Designing a helical minibinder for a PhnB-like protein

A histidine sits on a strand of the target, in a site rich in methionines and aromatic side chains. The target is a PhnB-like domain-containing protein from Rhodobacterales, and the binder is a 78-residue miniprotein that meets it with two helices joined by a loop.

Target sequence: MQPIPYLFFSNTAREAFTYYGEVFGADPEIMEMGDQMPGVDPKTVMHAALKVGDGWIYGSDDPSGTDFSAMAGCNIHVSFPTVDEATRVFNALSDGGEVRMPLEATFWAPAFGAFSDRFGIRWMVSADPAE

Starting binder: SRLRRRLERERRETLRDMRARVHEYFMVTRLWAEWLREGKISPEEYERFVRDFTEFFIETQRRLRERLERIERALRAL

All structures and outcomes here are computational predictions, with no experimental check behind them. Each trial mutates the parent sequence, meaning the best design so far, and is compared with it. Mutated residues always belong to the binder.

Trial 1. Two neighbours on the second helix change, Arg48 to Tyr and Phe49 to Arg. Arg48 hydrogen-bonds to the target's Met33 backbone and touches Gln36, while Phe49 rests against Met33 and Met46. Predicted binding is reduced, and the parent stays. The variant has no reliable docking position, so its contacts offer no explanation.

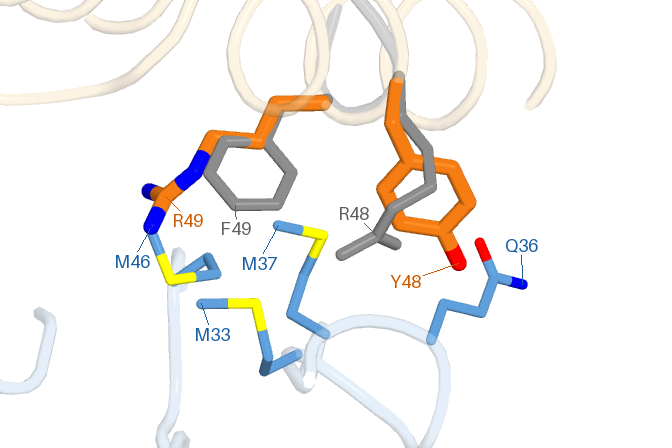
Arg48 to Tyr and Phe49 to Arg, laid onto the parent's pose near Met33, Gln36, Met37 and Met46, with old side chains gray, new ones orange and target residues blue. Only one of the repeated predictions is pictured each time, with dashes for its possible hydrogen bonds; the description keeps to bonds found in a majority of the models.

Trial 2. Further along that helix come Asp52 to Ser and Phe56 to Leu. Asp52 grazes the target's Met31, and Phe56 lies against Glu29. Predicted binding is essentially unchanged, so neither is kept. Ser52 also just grazes Met31, and Leu56 makes no lasting contact, suggesting that the ring's contact with Glu29 is dispensable.

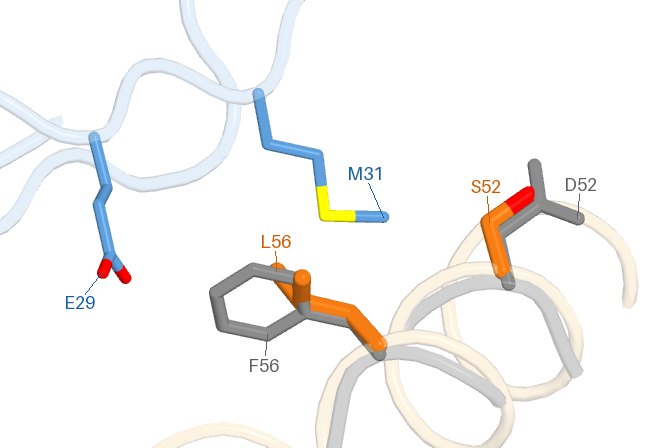
Asp52 to Ser and Phe56 to Leu, with the target's Glu29 and Met31.

Trial 3. Arg48 to Tyr is made alone, replacing the side chain that meets the target's Met33 backbone and Gln36. The predicted effect is negative, and the mutation is dropped. No dependable pose emerges to show why, but tyrosine is evidently enough to cause a setback in this background.

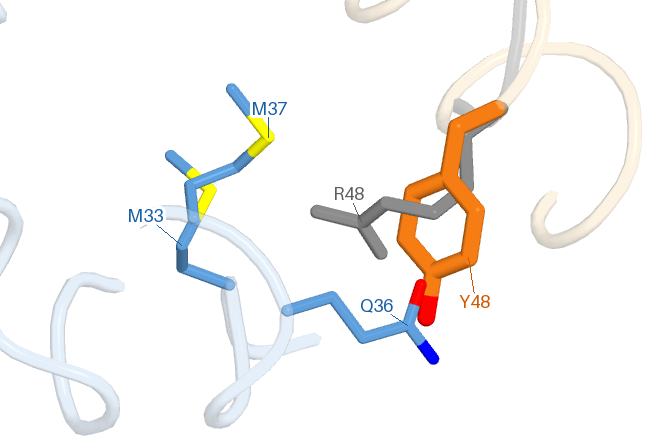
Arg48 to Tyr, laid onto the parent's pose beside the target's Met33, Gln36 and Met37.

Trial 4. Arg48 to Phe puts a purely hydrophobic ring in place of the same contacts with the target's Met33 and Gln36. This variant is expected to be a much weaker binder and is discarded. Its placement is uncertain, though losing a side chain that can donate hydrogen bonds may contribute here.

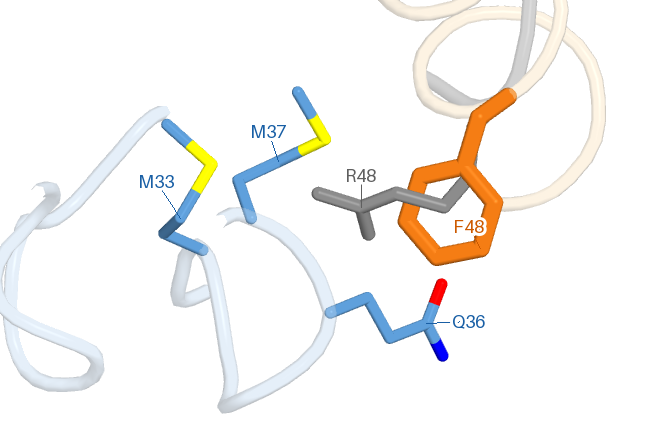
Arg48 to Phe, laid onto the parent's pose beside the target's Met33, Gln36 and Met37.

Trial 5. In the binder's loop, Lys40 to Arg alters a residue that touches the target's Pro63 and hydrogen-bonds to Ser64. The swap is predicted to be harmful and is not kept. The charge is preserved, and without a trustworthy pose the cause remains unclear.

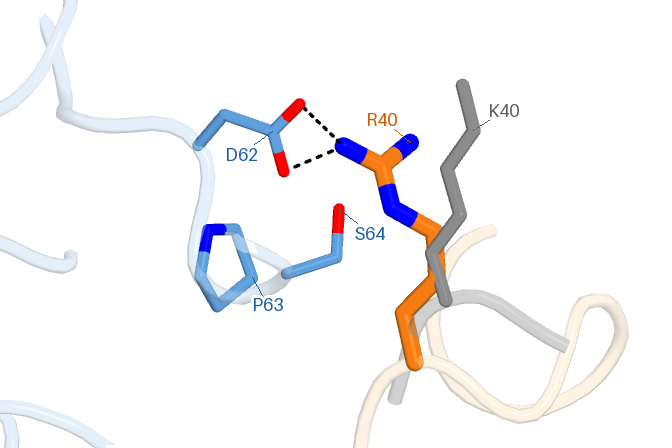
Lys40 to Arg, with the target's Asp62, Pro63 and Ser64.

Trial 6. His23 to Asp changes a first-helix residue that has no steady contact with the target. Predicted binding is improved, and this becomes the parent sequence. Asp23 has no steady contact either, so the interface does not explain the gain. An effect on the binder's own helix or charge is possible.

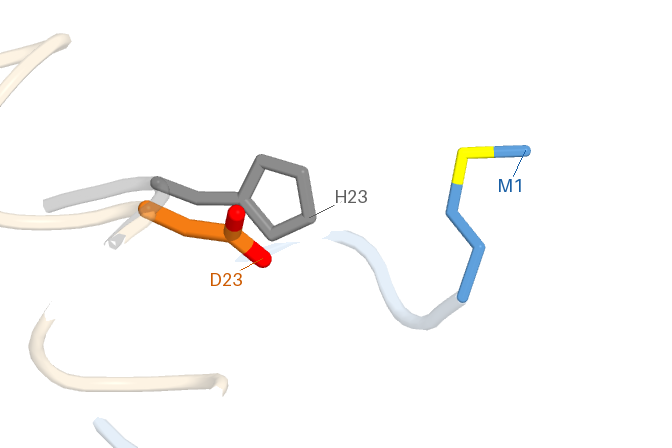
His23 to Asp, with the target's Met1.

Trial 7. Arg48 to Tyr is paired with Asp52 to Ile. In this parent, Arg48 touches the target's Met33 and bonds to its backbone, while Asp52 only skims Met31. The predicted effect is positive, and both mutations are carried forward. Tyr48 keeps the backbone hydrogen bond and lies against Met33, Gln36 and Met37. Ile52 settles onto Met31, plausibly a better match for methionine than a carboxylate is. Tyrosine alone was unfavorable earlier, so its value seems to depend on Ile52, Asp23 or both.

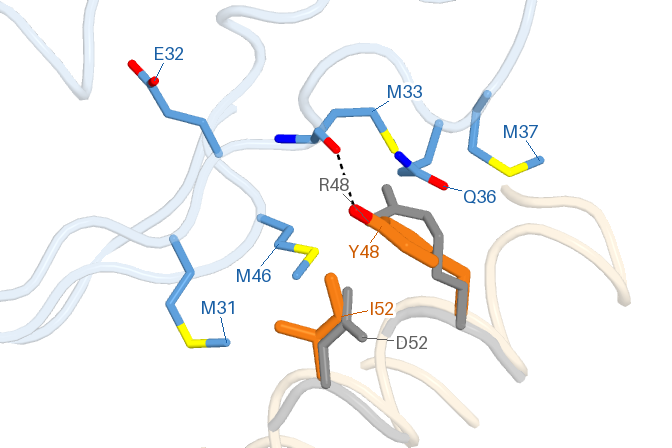
Arg48 to Tyr and Asp52 to Ile, with the target's Met31, Met33, Gln36, Met37 and Met46.

Trial 8. Leu31 to Gln on the first helix accompanies Glu44 to Met on the second. Leu31 sits against the target's Tyr6 and Phe8, and Glu44 brushes Met37. Predicted binding is sharply reduced, so the parent stands. Met44 does engage Met37, but Gln31 loses Tyr6 and scarcely reaches Phe8. A polar amide probably suits this aromatic patch poorly, although the two mutations are not separated.

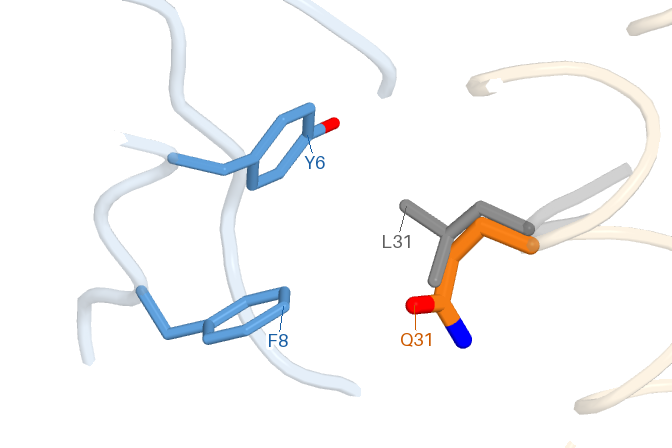
Leu31 to Gln, with the target's Tyr6 and Phe8.

Trial 9. Glu24 to Asp comes with Glu44 to Ile. Glu24, on the first helix, hydrogen-bonds to the target's His47 and rests against it and Tyr58, close to the like-charged Glu29. Glu44 has only slight contact with Met37. The pair is predicted to be very harmful and is rejected. No reliable pose is found. Aspartate may be too short to reach His47, but Ile44 could share the blame.

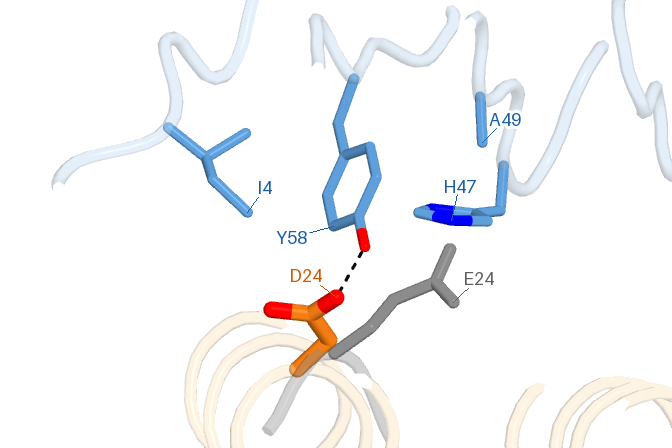
Glu24 to Asp, with the target's His47, Ala49 and Tyr58.

Trial 10. The mutations are Trp35 to Asp on the first helix and Glu45 to Gln on the second. Trp35 covers the target's Phe8 and Pro63, and Glu45 touches Met37. The predicted effect is strongly negative, and neither is retained. Gln45 keeps its contact, whereas Asp35 hardly meets Pro63 and leaves Phe8, which the binder's Leu31 also loses. Replacing a broad ring with a small charge on a nonpolar surface is the likelier cause.

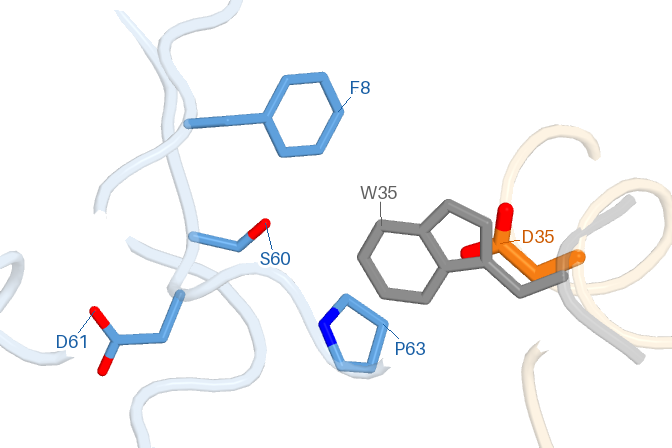
Trp35 to Asp, with the target's Phe8, Ser60, Asp61 and Pro63.

Trial 11. Lys40 to Ile is combined with Tyr48 to Ser. Lys40 meets the target's Pro63 and Ser64, while Tyr48 spans Met33, Gln36 and Met37. The result is expected to be a weaker binder, leaving the parent in place. Ile40 keeps Pro63 but cannot bond to Ser64. Ser48 hydrogen-bonds to Gln36 but gives up both methionines. Either loss could matter.

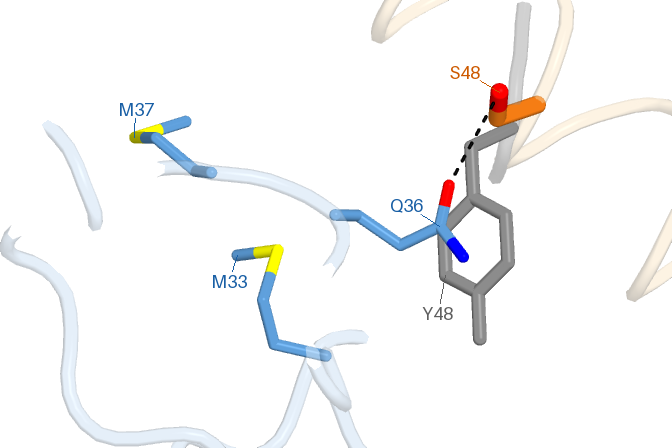
Tyr48 to Ser, with the target's Met33, Gln36 and Met37.

Trial 12. Tyr48 to Phe and Phe56 to Tyr move a hydroxyl from one ring to another. Tyr48 bonds to the target's Met33 backbone, and Phe56 leans on Glu29. Together they are predicted to be harmless but no better, so the parent remains. Phe48 loses that bond but keeps the packing and adds Met46. Tyr56 bonds to Glu29 and touches Met31, which the binder's Ile52 loses. Gains and losses may cancel, and unlike in trial 4, phenylalanine is tolerated at 48.

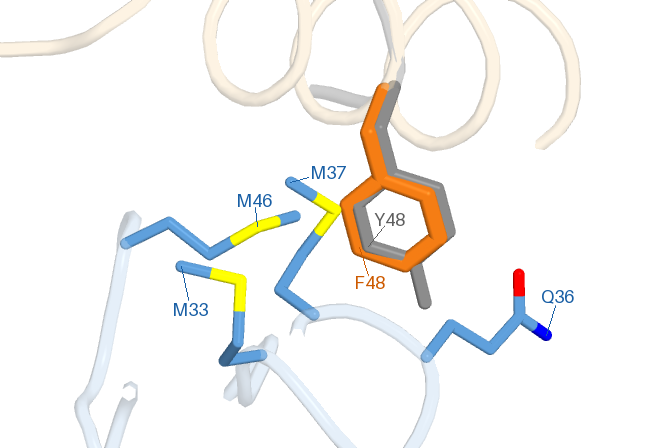
Tyr48 to Phe, with the target's Met33, Gln36, Met37 and Met46.

Trial 13. Arg21 to Ser on the first helix joins Phe53 to Tyr on the second. Arg21 forms a salt bridge with the target's Glu29 and lies against Trp56, while Phe53 contacts Met31 and His47. Predicted binding is greatly reduced, and both are dropped. Tyr53 keeps the same partners, but Ser21 has none, and the bridge from the binder's Asp17 to the target's Lys51 also disappears. The lost charge pairs are the more likely explanation.

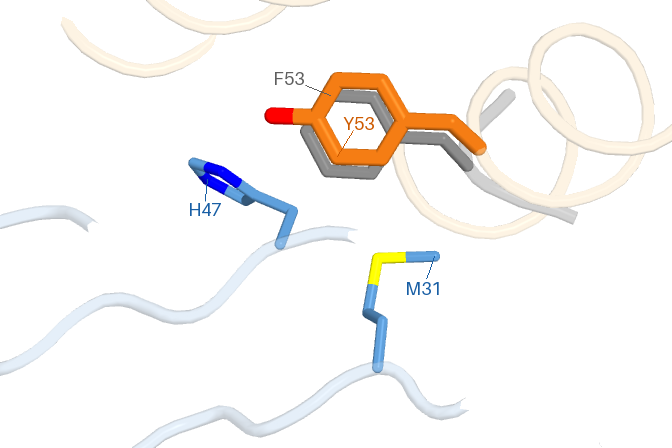
Phe53 to Tyr, with the target's Met31 and His47.

Trial 14. Glu24 to Gly removes the side chain that engages the target's His47 and Tyr58. On its own, this is predicted to be highly harmful, and it is discarded. Gly24 only grazes Tyr58, and the binder also loses its links to Lys51 and the Met46 backbone. Glutamate seems to anchor the wider interface, though glycine may also loosen the helix.

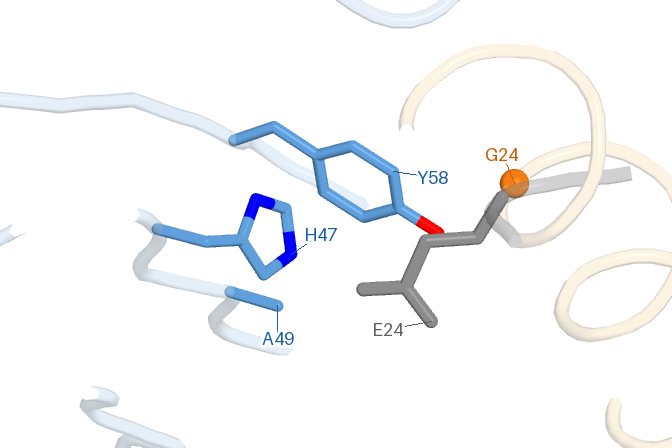
Glu24 to Gly, with the target's His47, Ala49 and Tyr58.

Trial 15. Leu31 to Val is tried with Tyr48 to His. Leu31 contacts the target's Tyr6 and Phe8, and Tyr48 lies along Met33, Gln36 and Met37. A much weaker binder is expected, so the parent is kept. His48 preserves those contacts and the backbone bond, while the shorter Val31 reaches only Phe8. As in trial 8, losing Tyr6 is a plausible cause, though it is not isolated.

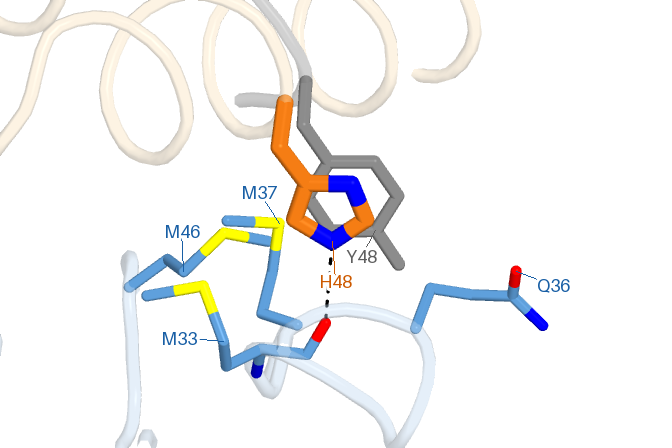
Tyr48 to His, with the target's Met33, Gln36, Met37 and Met46.

Trial 16. Phe49 to Arg and Phe56 to Ala remove two rings from the second helix. Phe49 rests on the target's Met33 and Met46, and Phe56 on Glu29. The pair is predicted to be helpful and enters the parent sequence. Arg49 still contacts both methionines, presumably through its long aliphatic stem, while Ala56 just brushes Met31. The binder's Glu45 moves from Met37 to Met33, and hydrogen bonds to Ser64 and the Met46 backbone vanish. These contacts do not readily explain the gain, and neither mutation can be credited alone.

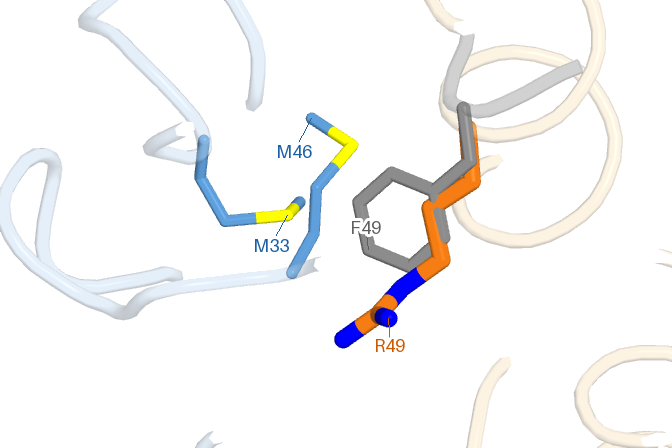
Phe49 to Arg, with the target's Met33 and Met46.

Trial 17. Phe53 to Leu replaces the ring that touches the target's Met31 and His47. Predicted binding is about the same, and Phe53 stays. Leu53 holds Met31 but not His47, and the binder's Arg49 loses Met33. Hydrophobic contact with Met31 may be all this position needs.

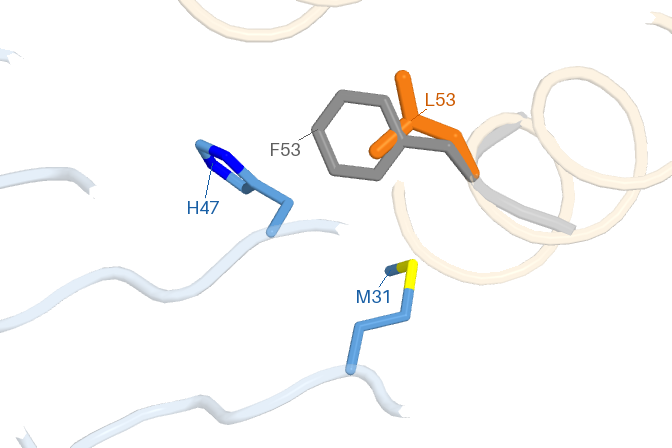
Phe53 to Leu, with the target's Met31 and His47.

Trial 18. Glu24 to Phe puts a ring where glutamate bonds to the target's His47 and touches Tyr58. The predicted effect is severely negative, and the mutation is rejected. Phe24 meets Tyr58 but loses His47, the binder shifts, and its salt bridge to Lys51 breaks. Together with the aspartate and glycine variants, this suggests a need for both reach and a hydrogen-bonding tip.

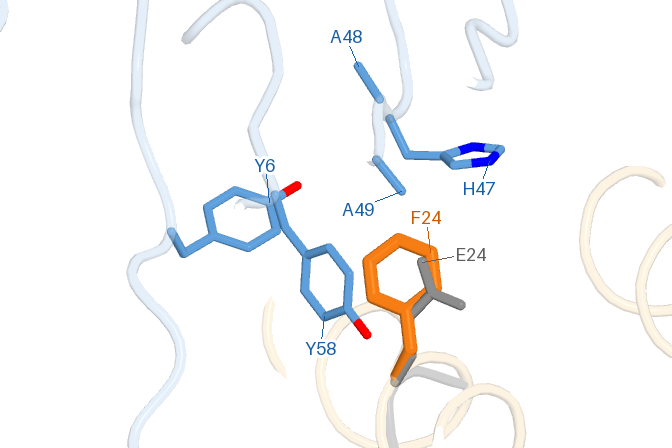
Glu24 to Phe, with the target's Tyr6, His47, Ala49 and Tyr58.

Trial 19. Ala56 to Asp adds a charge where alanine lightly touches the target's Met31. Predicted binding is greatly reduced, and alanine stays. Asp56 finds no stable partner, the pose moves, and the binder loses the Lys51 bridge and Ile52's contact with Met31. Since several uncharged residues are tolerated here, repulsion from the target's Glu29 is a reasonable inference.

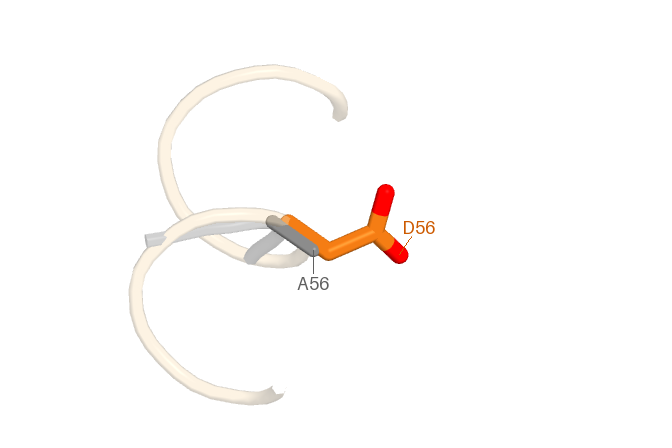
Ala56 to Asp, with the old binder laid onto the new pose and no target residue close enough to draw.

The best design overall comes from trial 16 and carries His23 to Asp, Arg48 to Tyr, Phe49 to Arg, Asp52 to Ile and Phe56 to Ala. It is expected to be a much stronger binder than the start, and its modelled interface is confident.

Final binder: SRLRRRLERERRETLRDMRARVDEYFMVTRLWAEWLREGKISPEEYEYRVRIFTEAFIETQRRLRERLERIERALRAL

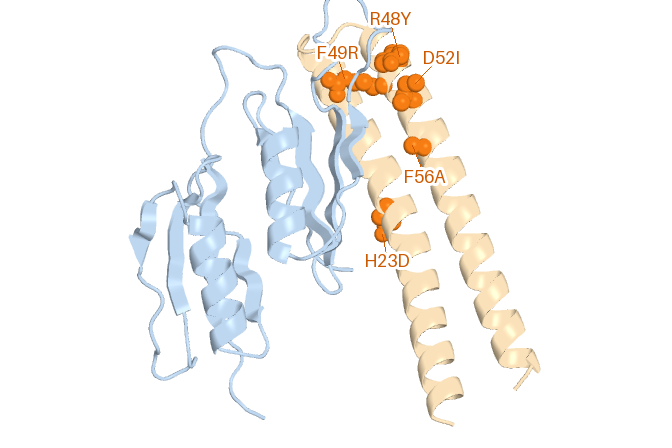
The final complex, with the target pale blue, the binder pale orange and side chains that differ from the start as orange spheres.

On the binder's first helix, the predictions favor glutamate at 24, hydrogen-bonded to the target's His47 and resting against Tyr58. They also favor keeping Leu31 against Tyr6 and Phe8, Trp35 over Phe8 and Pro63, and the salt bridges from Asp17 to Lys51 and Arg21 to Glu29. The evidence for Leu31, Trp35 and Arg21 comes from paired mutations. Aspartate is preferred to histidine at 23, for no visible reason.

On the second helix, the predictions favor covering the target's methionines: a ring at 48 against Met33 and Met37, together with isoleucine at 52 and phenylalanine or leucine at 53 against Met31. Arginine at 49 suits Met33 and Met46 when paired with alanine at 56, and the choices at both 48 and 49 depend on the surrounding sequence. The changes to avoid are shortening or replacing Glu24, putting smaller or polar residues against the aromatic patch, swapping Lys40 for arginine, and placing a negative charge at 56.